The binder covered a patch of β-sheet and adjoining loops on bacterial ketosteroid isomerase. This surface mixes aromatic and aliphatic side chains with charged ones, and the binder laid two helices across it.

Target sequence: MSLQAVANQFVELCNQGRNFDVMHTMYDPDIVSVEGDGTETRGKAAVIQKSERWAADHTIHGETVRGPYFNGLEEFAVHITFDVTRNAGGQRKTLEEVAIYTVKGDKITWERFFYSGSWGAS

Starting binder: MTEEELEEQFRVALRFFERNPDDEESYELAEALARILEELVEEFMRDHDSGSAADILAAIREFLERLR

In silico complex, binder last:
């Protein structure tokens, strides 16, 4: 699967709300995930657990992924907005993120998120 | 977040655009990323008295101007 095919499938699945399918099928076992605050998580299982904890604390009303964007290297970026409620307290807002992914073969091996505030942290 | 982590975020973001993003879709991504980084730097500066953060903010604003 080419870089473009990986990136297009990523965007399509995420826009369907199938984010966990992306992680299970498209993430390399040794993926490195870097949060907006610089915290690293290594390993597909750990990254999925982190995402599960975030998903338990929030209600996602919608997700829109724009992209993919390419720069000529083996990587792509996306622009993501989430319409979410933080379950504790019930506050609702739109989160805005950019994410950059490195692809090797047909797997995502590295991700880095860009966001402000505390809501995007898993 | 440490000052080192903030600098790394900025460096990684700029590296993505080292190879010329010359279509309108790439500009939209760059603007979104710059906006996010500016907010992040401003949040950092509220908690820290840092000359490096002010330099990063100026560099982000200069980057935005080059897109125009």
């Amino acid at each position: 699967m080419s870089l473009q095919a990986v990136a297009n499938q990523f965007v399509e699945l995420c826009n369907q709300g199938r984010n966990f399918d992306v992680m299970h099928t498209m993430y390399d076992p040794d993926i490195v995930s870097v949060e907006g605050d610089g915290t690293e998580t290594r390993g597909k299982a750990a990254v999925i657990q982190k995402s599960e904890r975030w998903a338990a604390d929030h209600t996602i009303h919608g997700e829109t992924v724009r992209g993919p964007y390419f720069n000529g290297l083996e990587e792509f970026a996306v622009h993501i907005t989430f319409d979410v409620t933080r379950n504790a307290g019930g506050q609702r807002k739109t989160l805005e993120e950019v994410a950059i992914y490195t692809v090797k073969g047909d797997k995502i091996t590295w991700e880095r998120f860009f966001y402000s505030g505390s809501w995007g942290a898993s | 977040m440490t000052e080192e982590e903030l600098e790394e975020q900025f460096r990684v973001a700029l590296r993505f655009f080292e190879r010329n993003p010359d279509d309108e879709e790439s500009y939209e991504l760059a603007e979104a990323l710059a906006r996010i980084l500016e907010e992040l730097v401003e949040e950092f500066m509220r908690d820290h008295d840092s000359g490096s953060a002010a330099d990063i903010l100026a560099a982000i604003r200069e980057f935005l101007e080059r897109l125009r």

All structures and binding outcomes here were computed, and none was measured. Each trial altered the current lead, initially the starting binder, and was compared with it. Residues belong to the binder unless marked as the target's.

The first trial was Q9L/E25Q/E39K. Q9 had hydrogen-bonded to target R112 and the backbone of target G36 and F113, E25 had rested on target Y69, and E39 had hydrogen-bonded to target S116. The predicted effect was a wash, and the lead stayed. L9 kept glutamine's packing on target F114, while Q25 and K39 lay against the same partners as before. The lost hydrogen bonds were apparently dispensable or compensated.

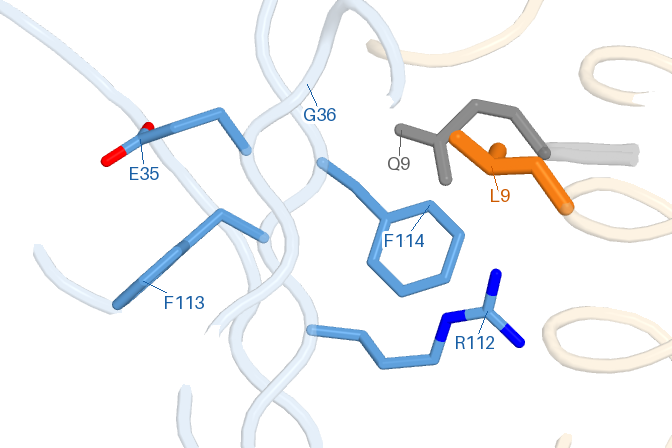
Q9L beside target G36, R112, F113 and F114, with the old side chain gray, the new one orange and target residues blue. In every panel, a dashed line is a polar contact in that particular model; the text counts only contacts that most of the models share.

H48N changed a loop residue that had no steady contact with the target. It was expected to leave the complex about as strong, and was not kept. N48 also stayed clear of the target, which probably explains the indifference.

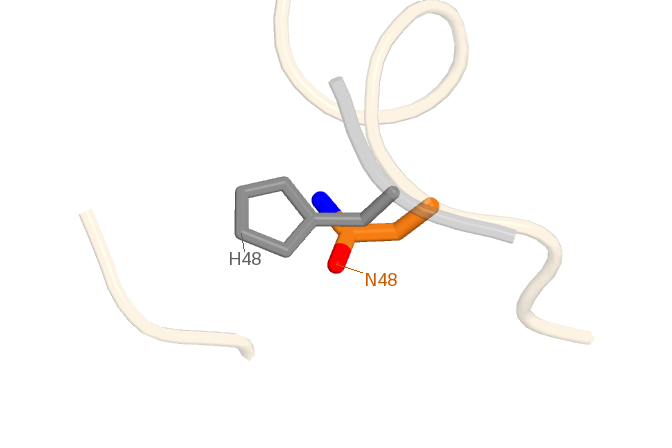
H48N, with no target residue near enough to be drawn.

Next came F16V/L33F/E43V. F16 had nestled among target F70, N71, E75, F76, A77 and I100, L33 had touched target V98 and F114, and E43 had met target S116 and G117. Versus the current lead, the variant was probably a far weaker binder. No reliable bound arrangement emerged. Valine may have underfilled the site of F16, or phenylalanine crowded that of L33, but the effects could not be separated.

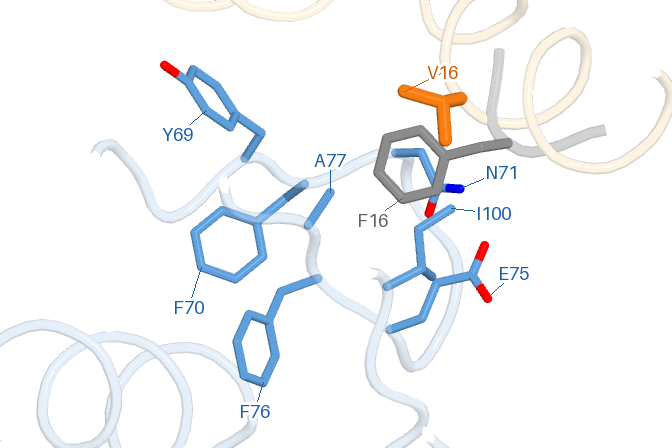
F16V near target F70, N71, E75, F76, A77 and I100.

L37K replaced a leucine that only grazed target F114. This form was predicted to perform far worse than the current lead. K37 still grazed that ring, but E8 and Q9 lost their polar links to target R112. Such slight direct contact hardly explains the loss; the leucine may instead have supported the packing of the binder's own helices.

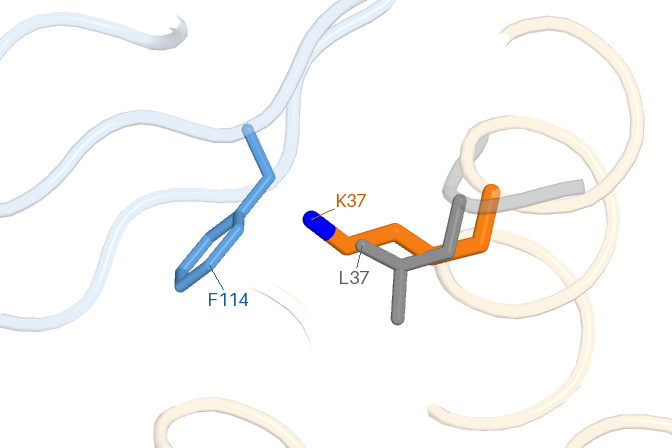
L37K beside target F114.

In R19A/I36E/E39R, R19 had leaned on target L73, I36 had packed against target E96, E97, V98, F114 and Y115, and E39 had bonded to target S116. The combination was predicted to hinder binding. A19 barely reached target N71, and R39 touched target S116 without a hydrogen bond. E36 gave up the packing and put a negative charge near target E96, a plausible but unisolated cause.

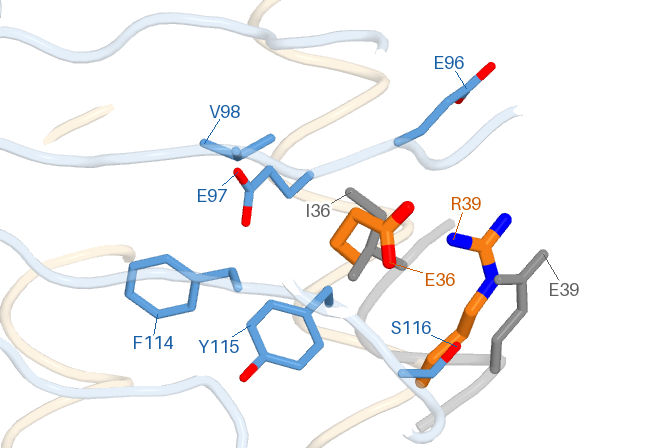
I36E and E39R near target E96, E97, V98, F114, Y115 and S116.

Q9D altered the glutamine that bonded to target G36, R112 and F113. The computed result was essentially a tie, so Q9 remained. D9 formed a salt bridge with target R112 and still packed on target F114, perhaps offsetting the lost backbone bonds.

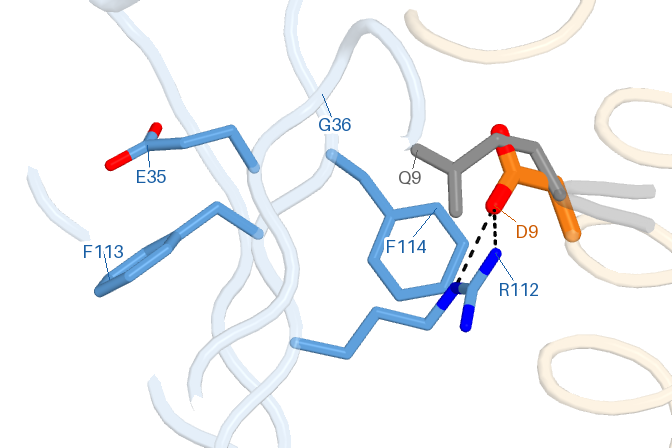
Q9D beside target G36, R112, F113 and F114.

F16K/E39K/E43D changed the aromatic residue lying between target F70 and I100, along with both glutamates near target S116. It was expected to weaken the complex greatly. The binder shifted, K16 made a salt bridge with target E75, and positions 39 and 43 largely disengaged. An ion pair was probably a poor exchange for the ring's broad packing, although the other substitutions may have contributed.

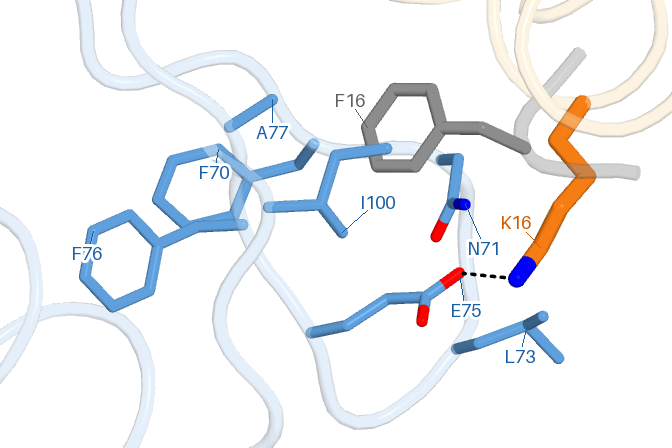
F16K near target F70, N71, E75, F76, A77 and I100.

V12I/E39D/E43Q paired a change at V12, which sat on target R112 and F114, with changes to the same glutamates. The variant was probably a weaker binder than the current lead. I12 kept valine's partners, but D39 and Q43 lost their hydrogen bonds to target S116 and G117. E8 and Q9 also released target R112, so either helix could have been responsible.

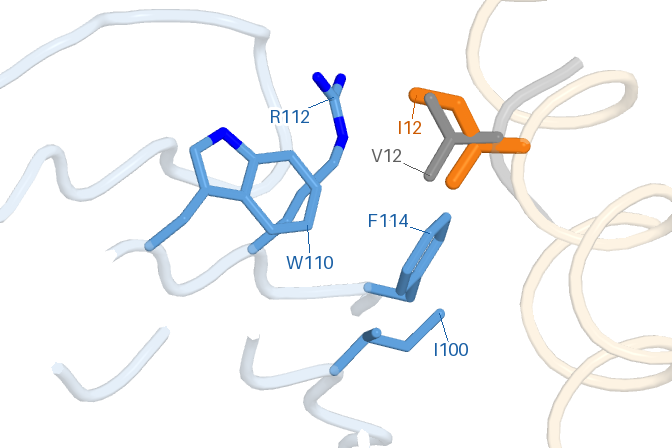
V12I among target I100, W110, R112 and F114.

E39P replaced the hydrogen-bonding partner of target S116 on its own. In the model, this form performed worse than the current lead. P39 made no steady contact, and contacts along the first helix rearranged. Proline lacks the amide hydrogen needed within a helix, so distortion may have added to the cost of the lost bond.

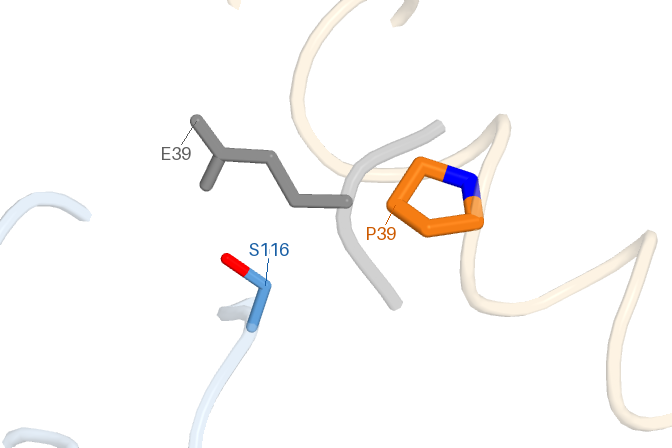
E39P beside target S116.

E8Q/F16M/L33K altered the salt bridge from E8 to target R112, the broad contact of F16, and the packing of L33 on target V98 and F114. It was predicted to hinder binding severely. The binder found no dependable position on the target. Losing the ring and placing a charge against nonpolar side chains were both plausible causes.

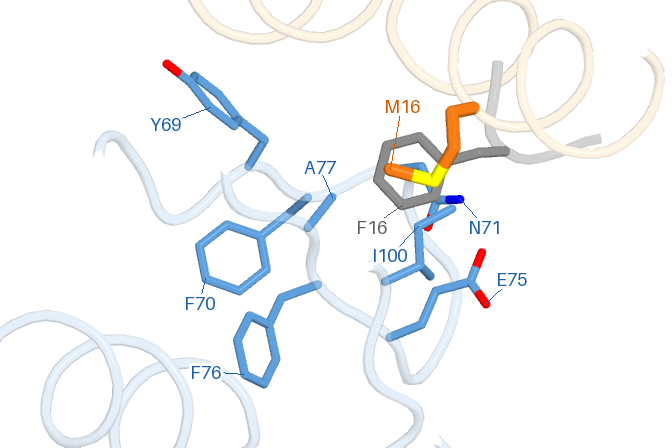
F16M near target F70, N71, E75, F76, A77 and I100.

I36L exchanged the isoleucine lying on target E96, E97, V98, F114 and Y115 for its isomer. This was a probable improvement in predicted binding, and it became the current lead. L36 kept those partners except target Y115, and Q9 gained packing on target R112. Leucine branches farther from the backbone and suits a helix better, which may have allowed a more comfortable fit.

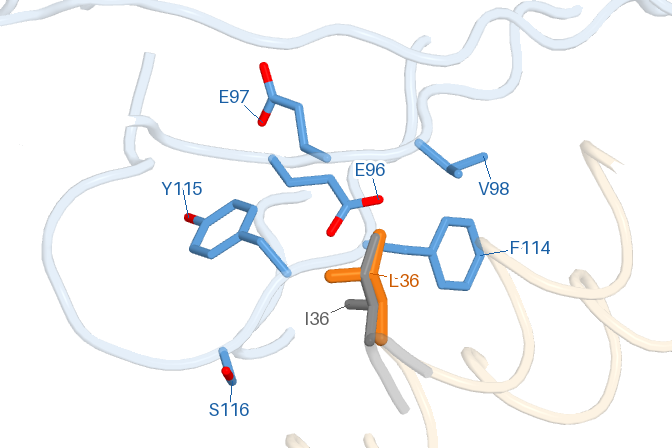
I36L against target E96, E97, V98, F114 and Y115.

L29F enlarged a residue that touched target Y69, A77 and V98. It was expected to weaken the complex, and was set aside. F29 had the same partners, and E25 gained a hydrogen bond to target Y69, but L36 lost target F114 and E5 lost target G38. The ring may have nudged the helices out of position in this background.

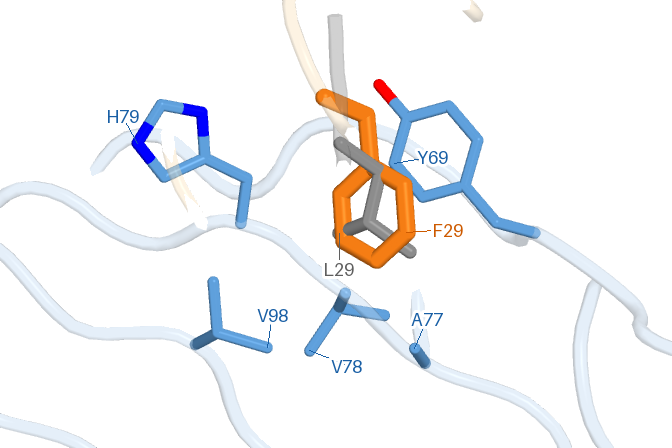
L29F beside target Y69, A77 and V98.

L29F/E39Q/R68Q repeated that substitution, also changing E39 at target S116 and R68, which had no steady target contact. Versus the current lead, it was probably a much weaker binder. F29 packed as before and Q39 preserved the hydrogen bond, while E8 lost its salt bridge to target R112. These contacts did not readily account for so large a decline.

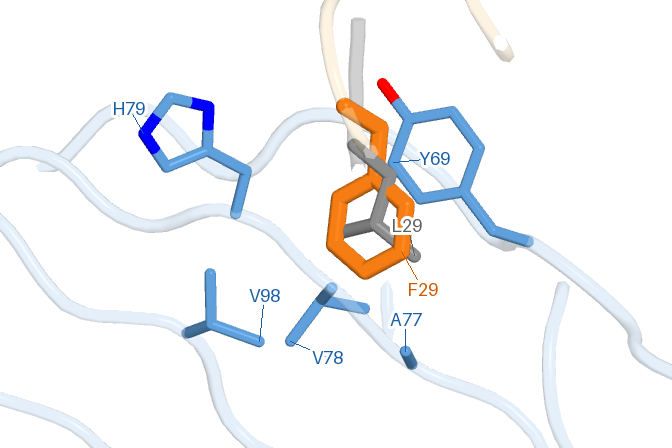
L29F near target Y69, A77, H79 and V98.

In E5Q/L29F/L40T, the same enlargement was joined by changes at E5, which rested on target G38, and L40, which only brushed target G36, Y115 and S116. This form was predicted to perform better than the current lead and replaced it, carrying all three substitutions forward with L36. Q5 and T40 hydrogen-bonded to the backbone of target G38 and Y115, respectively, while F29 kept leucine's partners. Because L29F alone had been unfavorable, the gain probably depended on one or both of its companions, whose bonds may have steadied the helices.

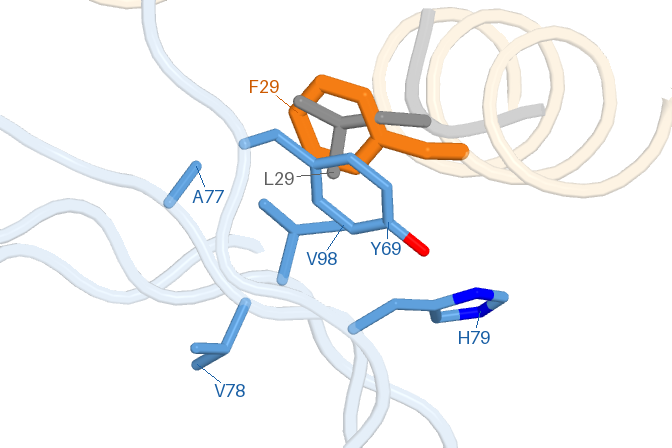
L29F with target Y69, A77, V78 and V98.

S26A changed a serine that scarcely reached target Y69. It was predicted to be roughly binding-neutral and was not adopted. A26 was equally peripheral, suggesting that the hydroxyl had contributed little.

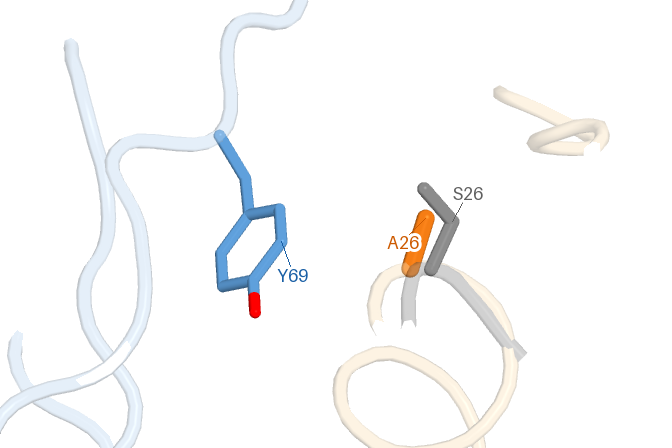
S26A beside target Y69.

V12D altered a valine that now packed on target I100, R112 and F114. The calculation indicated a probable impairment. D12 formed a salt bridge with target R112 and touched target W110, but left target I100 and F114, while E8 and Q9 lost their bonds to the arginine. The new charge seemingly sacrificed nonpolar packing only to compete for an already engaged partner.

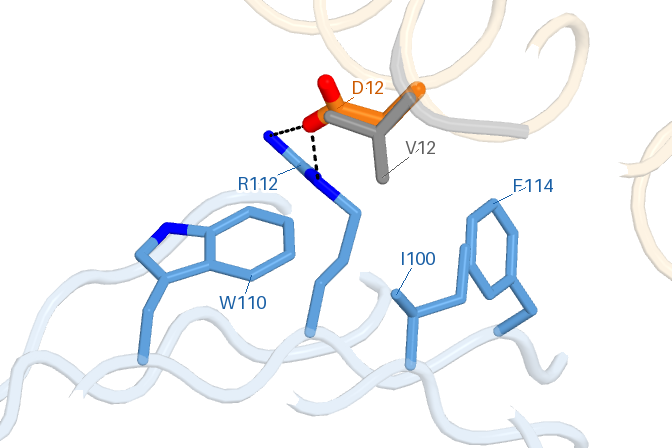
V12D among target I100, W110, R112 and F114.

L36V shortened the leucine lying on target E96, E97, F114 and Y115. It was expected to weaken the complex substantially. V36 retained the aromatic partners but no longer reached the glutamates, and Q9 lost target R112 and F113. Valine probably combined too little reach with the same branching near the backbone as isoleucine.

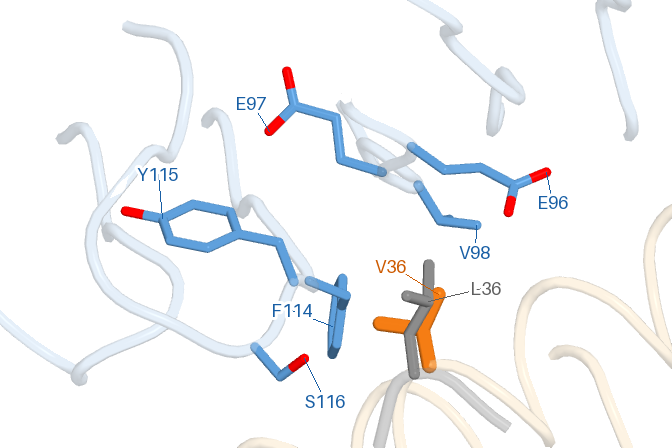
L36V near target E96, E97, F114 and Y115.

Q9G/R19A/S50T changed Q9, which engaged target R112, F113 and F114, and two loop residues without steady target contacts. The variant was probably a far weaker binder than the current lead. G9 barely met the target, A19 packed on target N71, and T50 remained uninvolved. Since leucine and aspartate had been tolerated at position 9 in the starting binder, the likeliest cause was the loss of any side chain there, together with glycine's tendency to loosen a helix, though this was not tested alone.

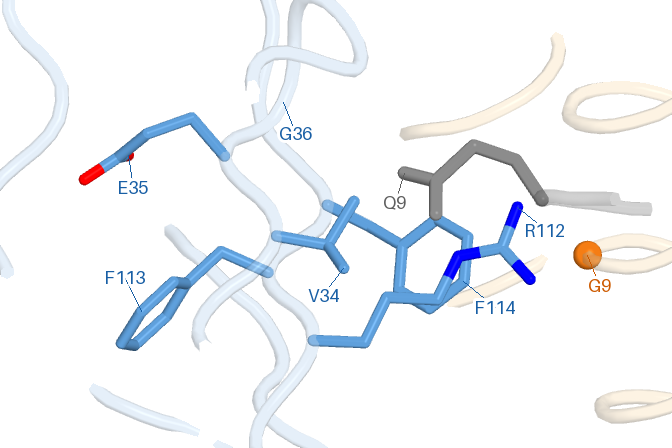
Q9G near target G36, R112, F113 and F114.

The best design overall was therefore E5Q/L29F/I36L/L40T, whose interface was confidently modelled and whose predicted binding was far better than that of the starting binder.

Final binder: MTEEQLEEQFRVALRFFERNPDDEESYEFAEALARLLEETVEEFMRDHDSGSAADILAAIREFLERLR

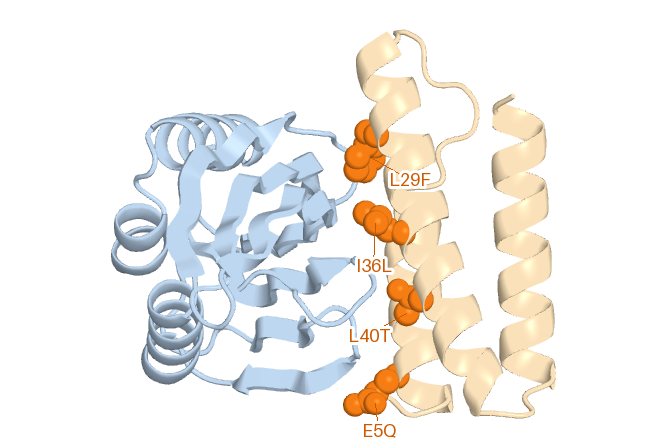
The whole final complex, with the target pale blue, the binder pale orange and the side chains that differ from the start as orange spheres.

The predictions favor a nonpolar center on this target: valine at position 12, leucine at 33 and leucine at 36 around target F114, with phenylalanine at 16 spreading from target F70 to I100. The evidence is most direct at 36, where leucine outperformed both isoleucine and valine; positions 16 and 33 were changed only in combinations. Leucine at 37 also appears important despite its slight contact, while phenylalanine at 29 was favored only alongside Q5 and T40.

Around that center, the favored design uses polar side chains. Q5, T40 and E43 bond to the target's backbone, and E39 to target S116, while E8, R15, E28 and R35 pair with target R112, E75, R66 and E96, respectively. Position 9 accepts varied side chains that still reach target F114. The predictions argue against charges at 12, 16, 33, 36 or 37, even where a salt bridge can form, against shortening the residue at 36, and against proline or glycine within the contacting helices.